Scientist: The target is a response regulatory domain-containing protein from Methylobacteriaceae: MTDAPNAKTALVVEDEMLFRLEVRDLLEAEGYAVVEAGNAAQALERLDEGVVLVVTDVRMPGSMDGLALAREVTRRRTDVAVVVVSAQMTPRPGDLPEHVPFVERPFLEKGFHAALDRAEAARTTRR

The starting design is a 78-residue minibinder: SIFNYLKTLFNGNPDDPDFDLGKYARRQLKRILKVVSKEELKEALKDFLKRIEENPELVKPGRKEVIKKIVKEIIKEL

Folding the sequences together gives this model.
């Protein structure tokens, strides 16, 4: 097993390096080991057993956007929390599973942490 | 791109009475200096100013002059 026994791994899905840096810093401060992906296909390849959180941007190059990715992760892994980050756009009702929070860019750290708490609470409620 | 990053950064308006765009921007730009040089950032900020002057629709209505003021201050600080 390549992960530490108690490590919590977050998968950050974002094609823009500068946006990734902000999320990575925040997650590392929360104690996550961070794995990065530049698009949804790469994210699904890197969705290993150790991943407990996916943070994805909405807009990404490729055939699958972040909303679709959030739905696919939720379908594949009920044990993974998902947070969606969206720039200048609030996902419409029904665009995301009800239990998947979104955070609009730019965000304050407290807003990001609140979304993490909501995603984690929803994950444990679902089992 | 650094332009898309700056556009997103400066067009934000979190629903938080404590939000201060200038303070927020300085904090975020300090983070990206880990991966871009001061010279690169200055040029990107100057380009951003030029683009929003030429195309005001790139920023939210009513925000151009505030954004310009903050960006000019940050350029002087770099």
């Amino acid at each position: 097993m390549t992960d530490a026994p108690n490590a919590k791994t977050a998968l950050v899905v974002e094609d823009e390096m500068l946006f990734r840096l902000e999320v990575r810093d925040l997650l590392e401060a929360e104690g996550y080991a961070v794995v990065e992906a530049g698009n949804a296909a790469q994210a699904l390849e890197r969705l290993d057993e150790g991943v407990v959180l996916v943070v994805t941007d909405v807009r990404m190059p490729g055939s699958m956007d972040g909303l679709a990715l959030a739905r696919e992760v939720t379908r594949r892994r009920t044990d993974v929390a998902v947070v969606v980050v969206s720039a200048q756009m609030t996902p419409r009702p029904g665009d995301l599973p009800e239990h998947v929070p979104f955070v609009e860019r730019p965000f304050l750290e407290k807003g990001f942490h609140a979304a993490l708490d909501r995603a984690e609470a929803a994950r444990t409620t679902r089992r | 791109s650094i332009f898309n990053y700056l556009k997103t950064l400066f067009n934000g308006n979190p629903d938080d009475p404590d939000f201060d765009l200038g303070k927020y921007a300085r904090r975020q730009l300090k983070r990206i200096l880990k991966v871009v040089s001061k010279e690169e950032l200055k040029e990107a900020l100057k380009d951003f100013l030029k683009r929003i002057e030429e195309n005001p629709e790139l920023v939210k209505p009513g925000r151009k002059e505030v954004i310009k003021k903050i960006v000019k201050e940050i350029i002087k600080e770099l």

How does it sit?

Colleague: Its first two helices cover the target's Leu18, Phe19 and Pro106, while a loop reaches target Leu108. The binder's Arg27, Arg31 and Lys34 form salt bridges with the target's Glu109 and Asp25. All structures and outcomes here are computed, with no experimental confirmation.

Scientist: What does the binder mutant p.Ile2Leu + p.Tyr5Asn + p.Tyr24Phe + p.Arg27Val do?

Colleague: Predicted binding is much weaker, with no reliable pose. The original residues cover the target's Leu18, Phe19 and Pro106 and pair with its Glu109. Losing the Tyr5 ring may matter, but the edits cannot be separated. The start remains the incumbent, our best so far.

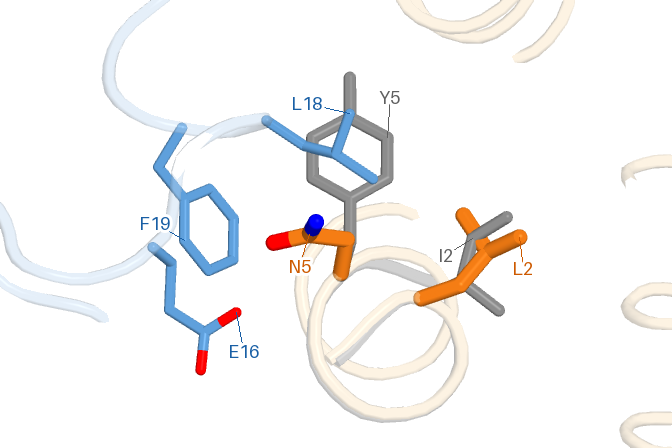
Edits p.Tyr5Asn + p.Ile2Leu, overlaid on the earlier pose near target Glu16, Leu18 and Phe19, with old side chains gray, new ones orange and target residues blue. The close-ups each come from a single predicted structure, whose polar contacts are dashed; some don't hold up in repeat predictions, and the text doesn't count them.

Scientist: And p.Thr8Val + p.Pro14Ile + p.Gln28Arg + p.Val36Leu?

Colleague: Predicted binding is stronger, making this the incumbent. Val8 keeps threonine's contact with target Phe19 and adds Ala87 and Arg105. Ile14 settles against target Pro106 and Leu108, where proline made little contact. Arg28 turns a glancing touch on target Glu22 into a salt bridge and hydrogen-bonds to the target's Phe107 backbone. Leu36 stays off the interface. Better packing and charge pairing may both contribute.

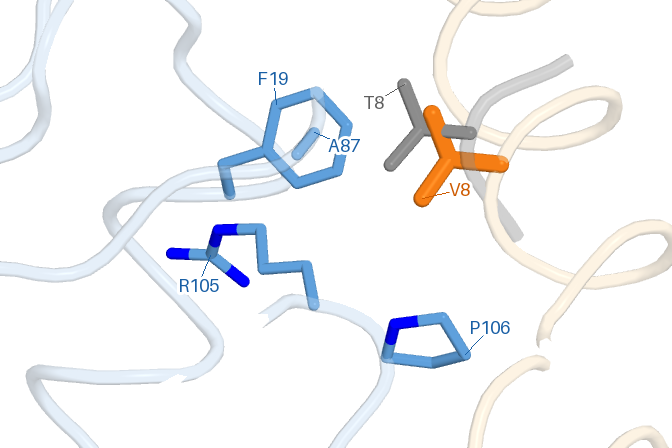
Edit p.Thr8Val beside target Phe19, Ala87, Arg105 and Pro106.

Scientist: What about p.Arg31His?

Colleague: It is predicted to be neutral and is not kept. Arginine lies against the target's Leu21, Glu22 and Asp25, with salt bridges to Asp25 and Glu109. Histidine only hydrogen-bonds to Asp25, so those bridges seem dispensable.

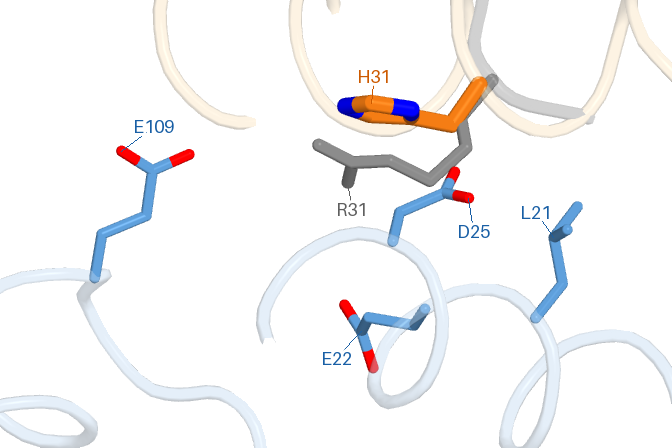
Edit p.Arg31His with target Leu21, Glu22, Asp25 and Glu109.

Scientist: How does p.Tyr24Leu fare?

Colleague: It is predicted to be beneficial and joins the incumbent. Tyrosine rests on target Pro106 and hydrogen-bonds to the Phe107 backbone, whereas leucine only grazes both. The binder's Ile14 and Asp16 also lose packing, so the contacts do not explain the gain.

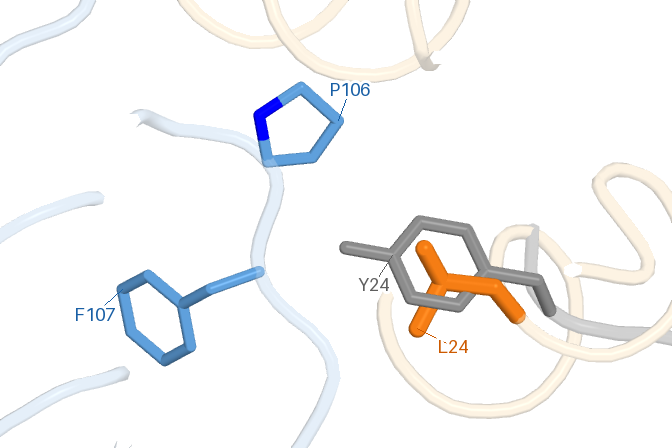
Edit p.Tyr24Leu near target Pro106 and Phe107.

Scientist: And p.Arg28Met?

Colleague: Predicted binding is weaker, so Arg28 stays. Its positive tip pairs with the target's Glu22 and Glu109 and hydrogen-bonds to the Phe107 backbone. Methionine is long but uncharged and merely brushes Glu22, suggesting that length is not enough.

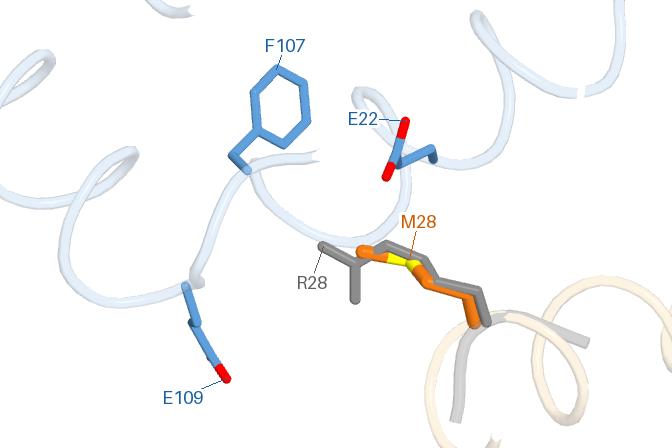
Edit p.Arg28Met with target Glu22, Phe107 and Glu109.

Scientist: What happens with p.Val8Phe + p.Lys68Glu?

Colleague: The pair is predicted to be strongly deleterious and is dropped. Phe8 keeps target Phe19 and Ala87 but trades Arg105 for Gln88, and binder Tyr5 loses a hydrogen bond to target Glu22. The ring may be too bulky, though the charge reversal at position 68, off the interface, could also matter.

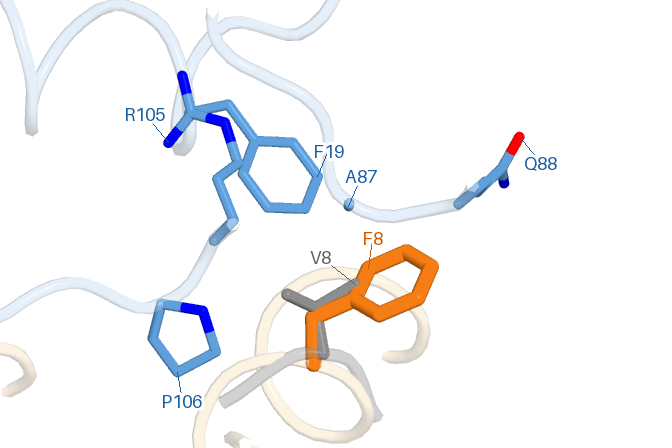
Edit p.Val8Phe among target Phe19, Ala87, Gln88, Arg105 and Pro106.

Scientist: And p.Asn4Asp + p.Gly12Leu?

Colleague: Predicted binding is much weaker, so neither is kept. Asn4 hydrogen-bonds to target Glu16, whereas aspartate puts a negative charge beside it, probably causing repulsion. Leu12 packs against target Pro106, which glycine hardly reaches, but binder Val8 loses target Ala87. Either edit could be responsible.

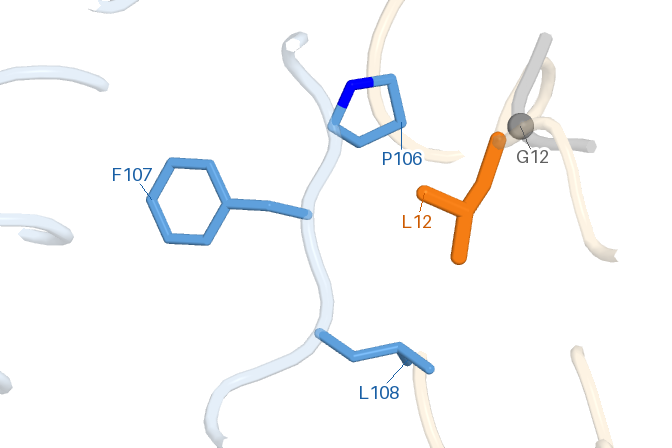
Edit p.Gly12Leu near target Pro106, Phe107 and Leu108.

Scientist: What of p.Ser1Arg + p.Gly12Ile + p.Phe19Trp + p.Ile32Val?

Colleague: This mutant is predicted to be strongly deleterious, leaving the incumbent in place. Arg1 loses serine's backbone hydrogen bond to target Glu16, and Trp19 gives up phenylalanine's contact with target Leu108. Val32 still meets target Leu18. Ile12 gains target Pro106, but Val8 again loses target Ala87, hinting that bulk at position 12 disturbs nearby packing.

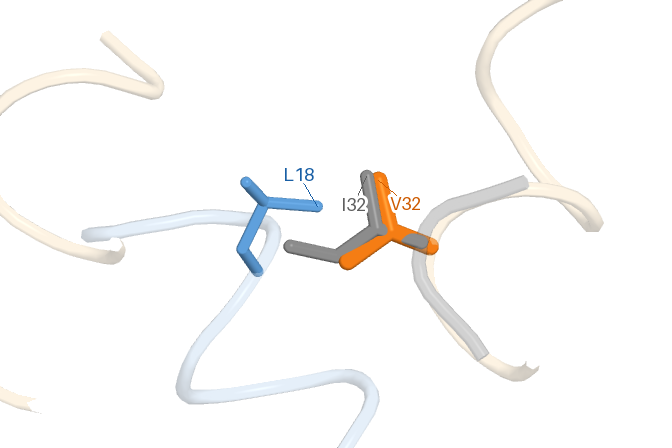
Edit p.Ile32Val beside target Leu18.

Scientist: And p.Arg27Phe?

Colleague: Predicted binding is essentially unchanged, and Arg27 stays. Packing against target Glu109 replaces the salt bridge. Binder Ile14 gains the target's Pro106, Phe107 and Leu108 while binder Phe19 loses Leu108, so the changes may offset each other.

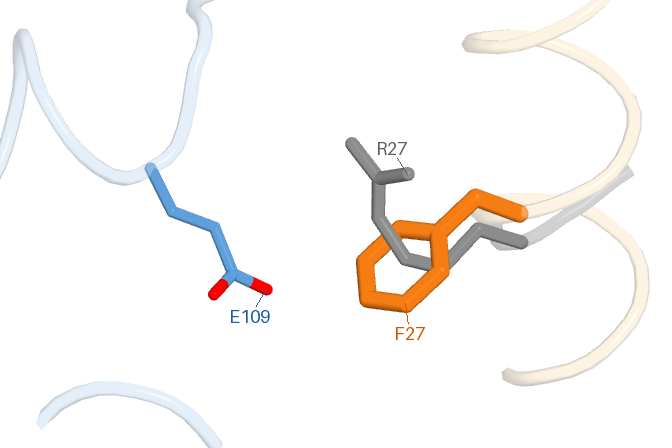
Edit p.Arg27Phe beside target Glu109.

Scientist: What does p.Arg28Ala do?

Colleague: It is predicted to be deleterious and is discarded. Alanine reaches none of arginine's target partners, Glu22, Glu109 and Phe107, and other binder contacts loosen. Together with the methionine mutant, this points to arginine's charged, hydrogen-bonding tip.

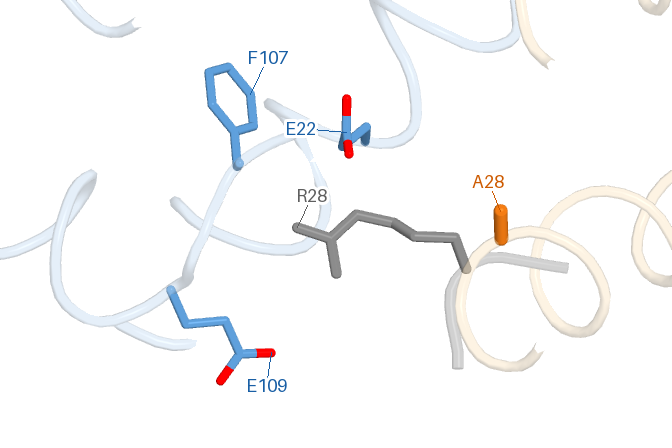
Edit p.Arg28Ala with target Glu22, Phe107 and Glu109.

Scientist: How about p.Tyr5Gln + p.Val8Ala + p.Phe19Trp + p.Ile32Glu?

Colleague: Predicted binding is far weaker, without a dependable pose, so the incumbent stands. The original residues cover the target's Leu18, Phe19, Ala87 and Leu108. Making several of them smaller or polar plausibly undermines that hydrophobic packing.

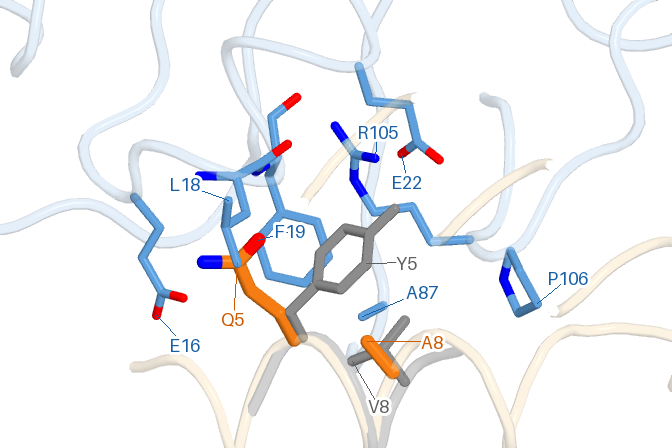
Edits p.Val8Ala + p.Tyr5Gln, overlaid on the earlier pose near target Leu18, Phe19, Glu22 and Ala87.

Scientist: And p.Tyr5Phe + p.Gly12Leu + p.Asp16Asn + p.Arg27Tyr?

Colleague: The set is predicted to be strongly deleterious and is dropped, its placement uncertain. Phe5 lacks the hydroxyl for bonding to target Glu22, and Tyr27 lacks the charge for target Glu109. Gly12 and Asp16 only skim the target beforehand. No single edit can be blamed.

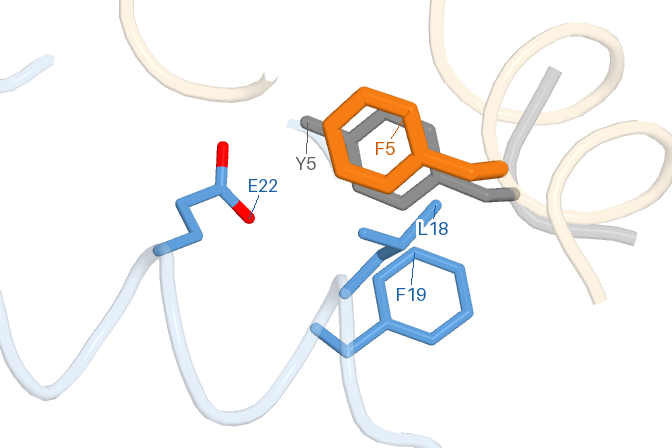
Edit p.Tyr5Phe with target Leu18, Phe19 and Glu22.

Scientist: What about p.Ile32Trp?

Colleague: Predicted binding is weaker, so it is not adopted. Both side chains touch target Leu18, but binder Arg31 loses its packing on target Asp25. The large ring may crowd the site, despite contacts gained by the binder's Tyr5 and Asp16.

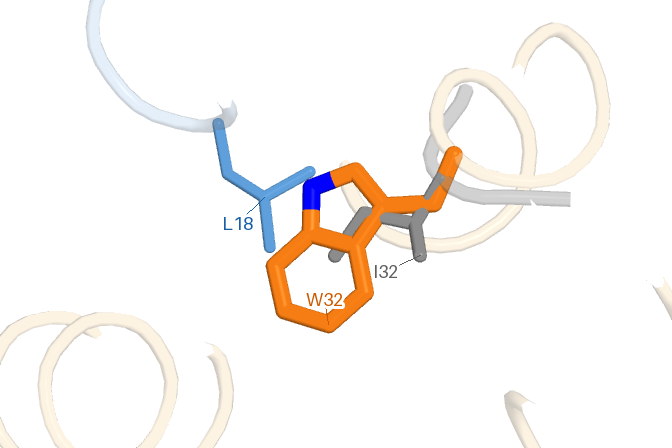
Edit p.Ile32Trp beside target Leu18.

Scientist: And p.Asn11Gly?

Colleague: This edit is predicted to be beneficial and enters the incumbent. Neither residue holds a steady target contact. However, binder Ile14 gains target Phe107 and Leu108, and binder Asp16 packs on Leu108 as binder Phe19 leaves it. Glycine at the end of the first helix may let the following loop settle differently.

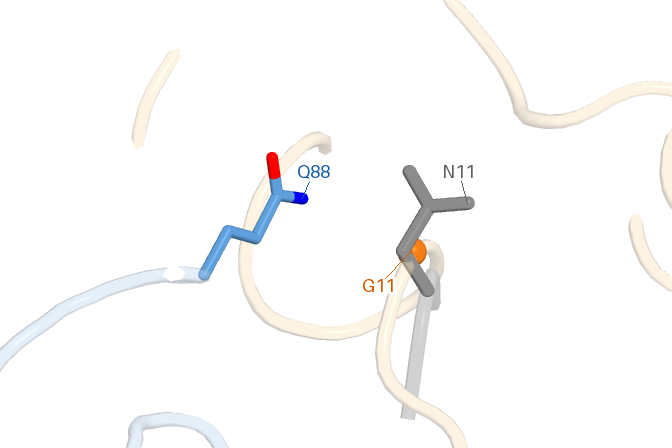
Edit p.Asn11Gly near target Gln88.

Scientist: How does p.Asn4Asp + p.Tyr5Thr + p.Leu24Gln + p.Ile32Leu fare?

Colleague: Predicted binding is much weaker, no trustworthy pose emerges, and none is kept. The original residues hydrogen-bond to target Glu16 and Glu22 and cover target Leu18, Phe19 and Pro106. Charge repulsion at position 4 and lost hydrophobic surface at 5 and 24 are all plausible causes.

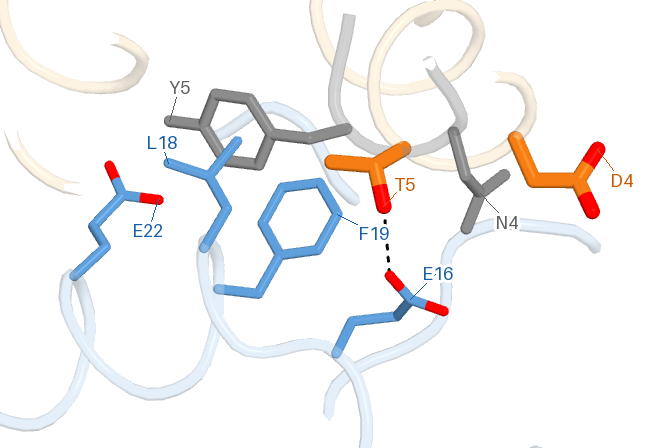
Edits p.Tyr5Thr + p.Asn4Asp with target Glu16, Leu18, Phe19 and Glu22.

Scientist: And p.Ile32Ala + p.Val66Glu?

Colleague: Predicted binding is stronger, and both join the incumbent. Alanine still touches target Leu18, and binder Val35 gains target Met17, although Ile2 and Arg28 lose some packing. A smaller residue may let the helix sit closer, but position 66, off the interface before and after, could contribute too.

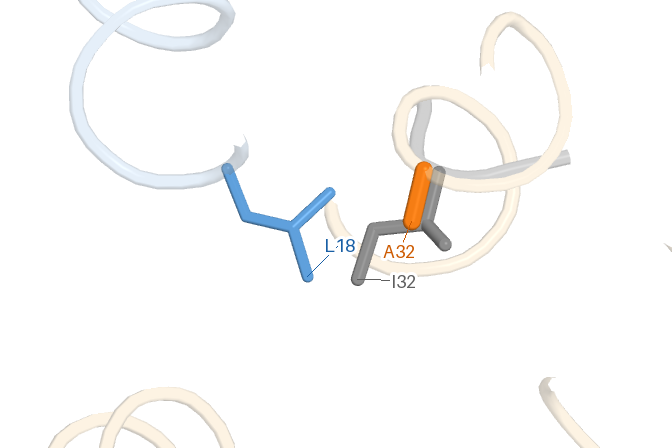
Edit p.Ile32Ala beside target Leu18.

Scientist: What does p.Ser1Leu do?

Colleague: It is predicted to be deleterious, so Ser1 stays. The backbone hydrogen bond to target Glu16 fades to a faint contact, as with arginine. Larger side chains may shift the binder's terminus.

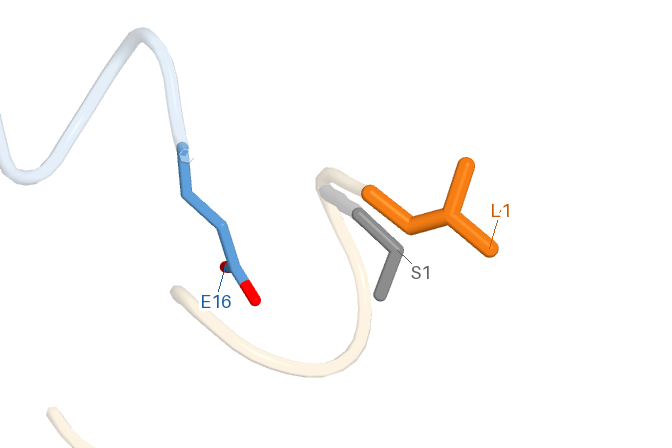
Edit p.Ser1Leu beside target Glu16.

Scientist: Which design is best overall?

Colleague: The incumbent, carrying p.Thr8Val + p.Asn11Gly + p.Pro14Ile + p.Tyr24Leu + p.Gln28Arg + p.Ile32Ala + p.Val36Leu + p.Val66Glu. Its interface is confidently modelled, and predicted binding is much stronger than at the start.

Its sequence is: SIFNYLKVLFGGNIDDPDFDLGKLARRRLKRALKVLSKEELKEALKDFLKRIEENPELVKPGRKEEIKKIVKEIIKEL

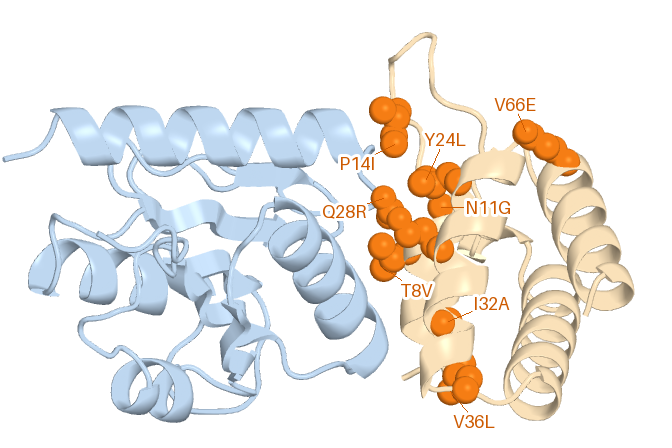
The final complex, with the target pale blue, the binder pale orange and side chains that differ from the start as orange spheres.

Scientist: So what does this target want from a binder?

Colleague: The predictions favor hydrophobic packing bordered by polar partners. Binder Tyr5 and Val8 cover target Phe19, Tyr5 and a small Ala32 meet target Leu18, Val35 covers target Met17 and Leu21, and Ile14 lies on target Phe107 and Leu108. The clearest polar preference is Arg28, joining the target's Glu22, Glu109 and Phe107 backbone. Binder Ser1 and Asn4 hydrogen-bond to target Glu16, Lys34 pairs with target Asp25, and Asp16 and Asp18 pair with target Lys110. Binder positions 27 and 31 each tolerate losing arginine, while Gly11 and Leu24 are favored.

Single edits argue against methionine or alanine at 28, tryptophan at 32 and leucine at 1. With less certainty, since those edits come in groups, the predictions also disfavor replacing Tyr5, adding bulk at 8 or 12, and placing an acid at 4 beside the target's Glu16.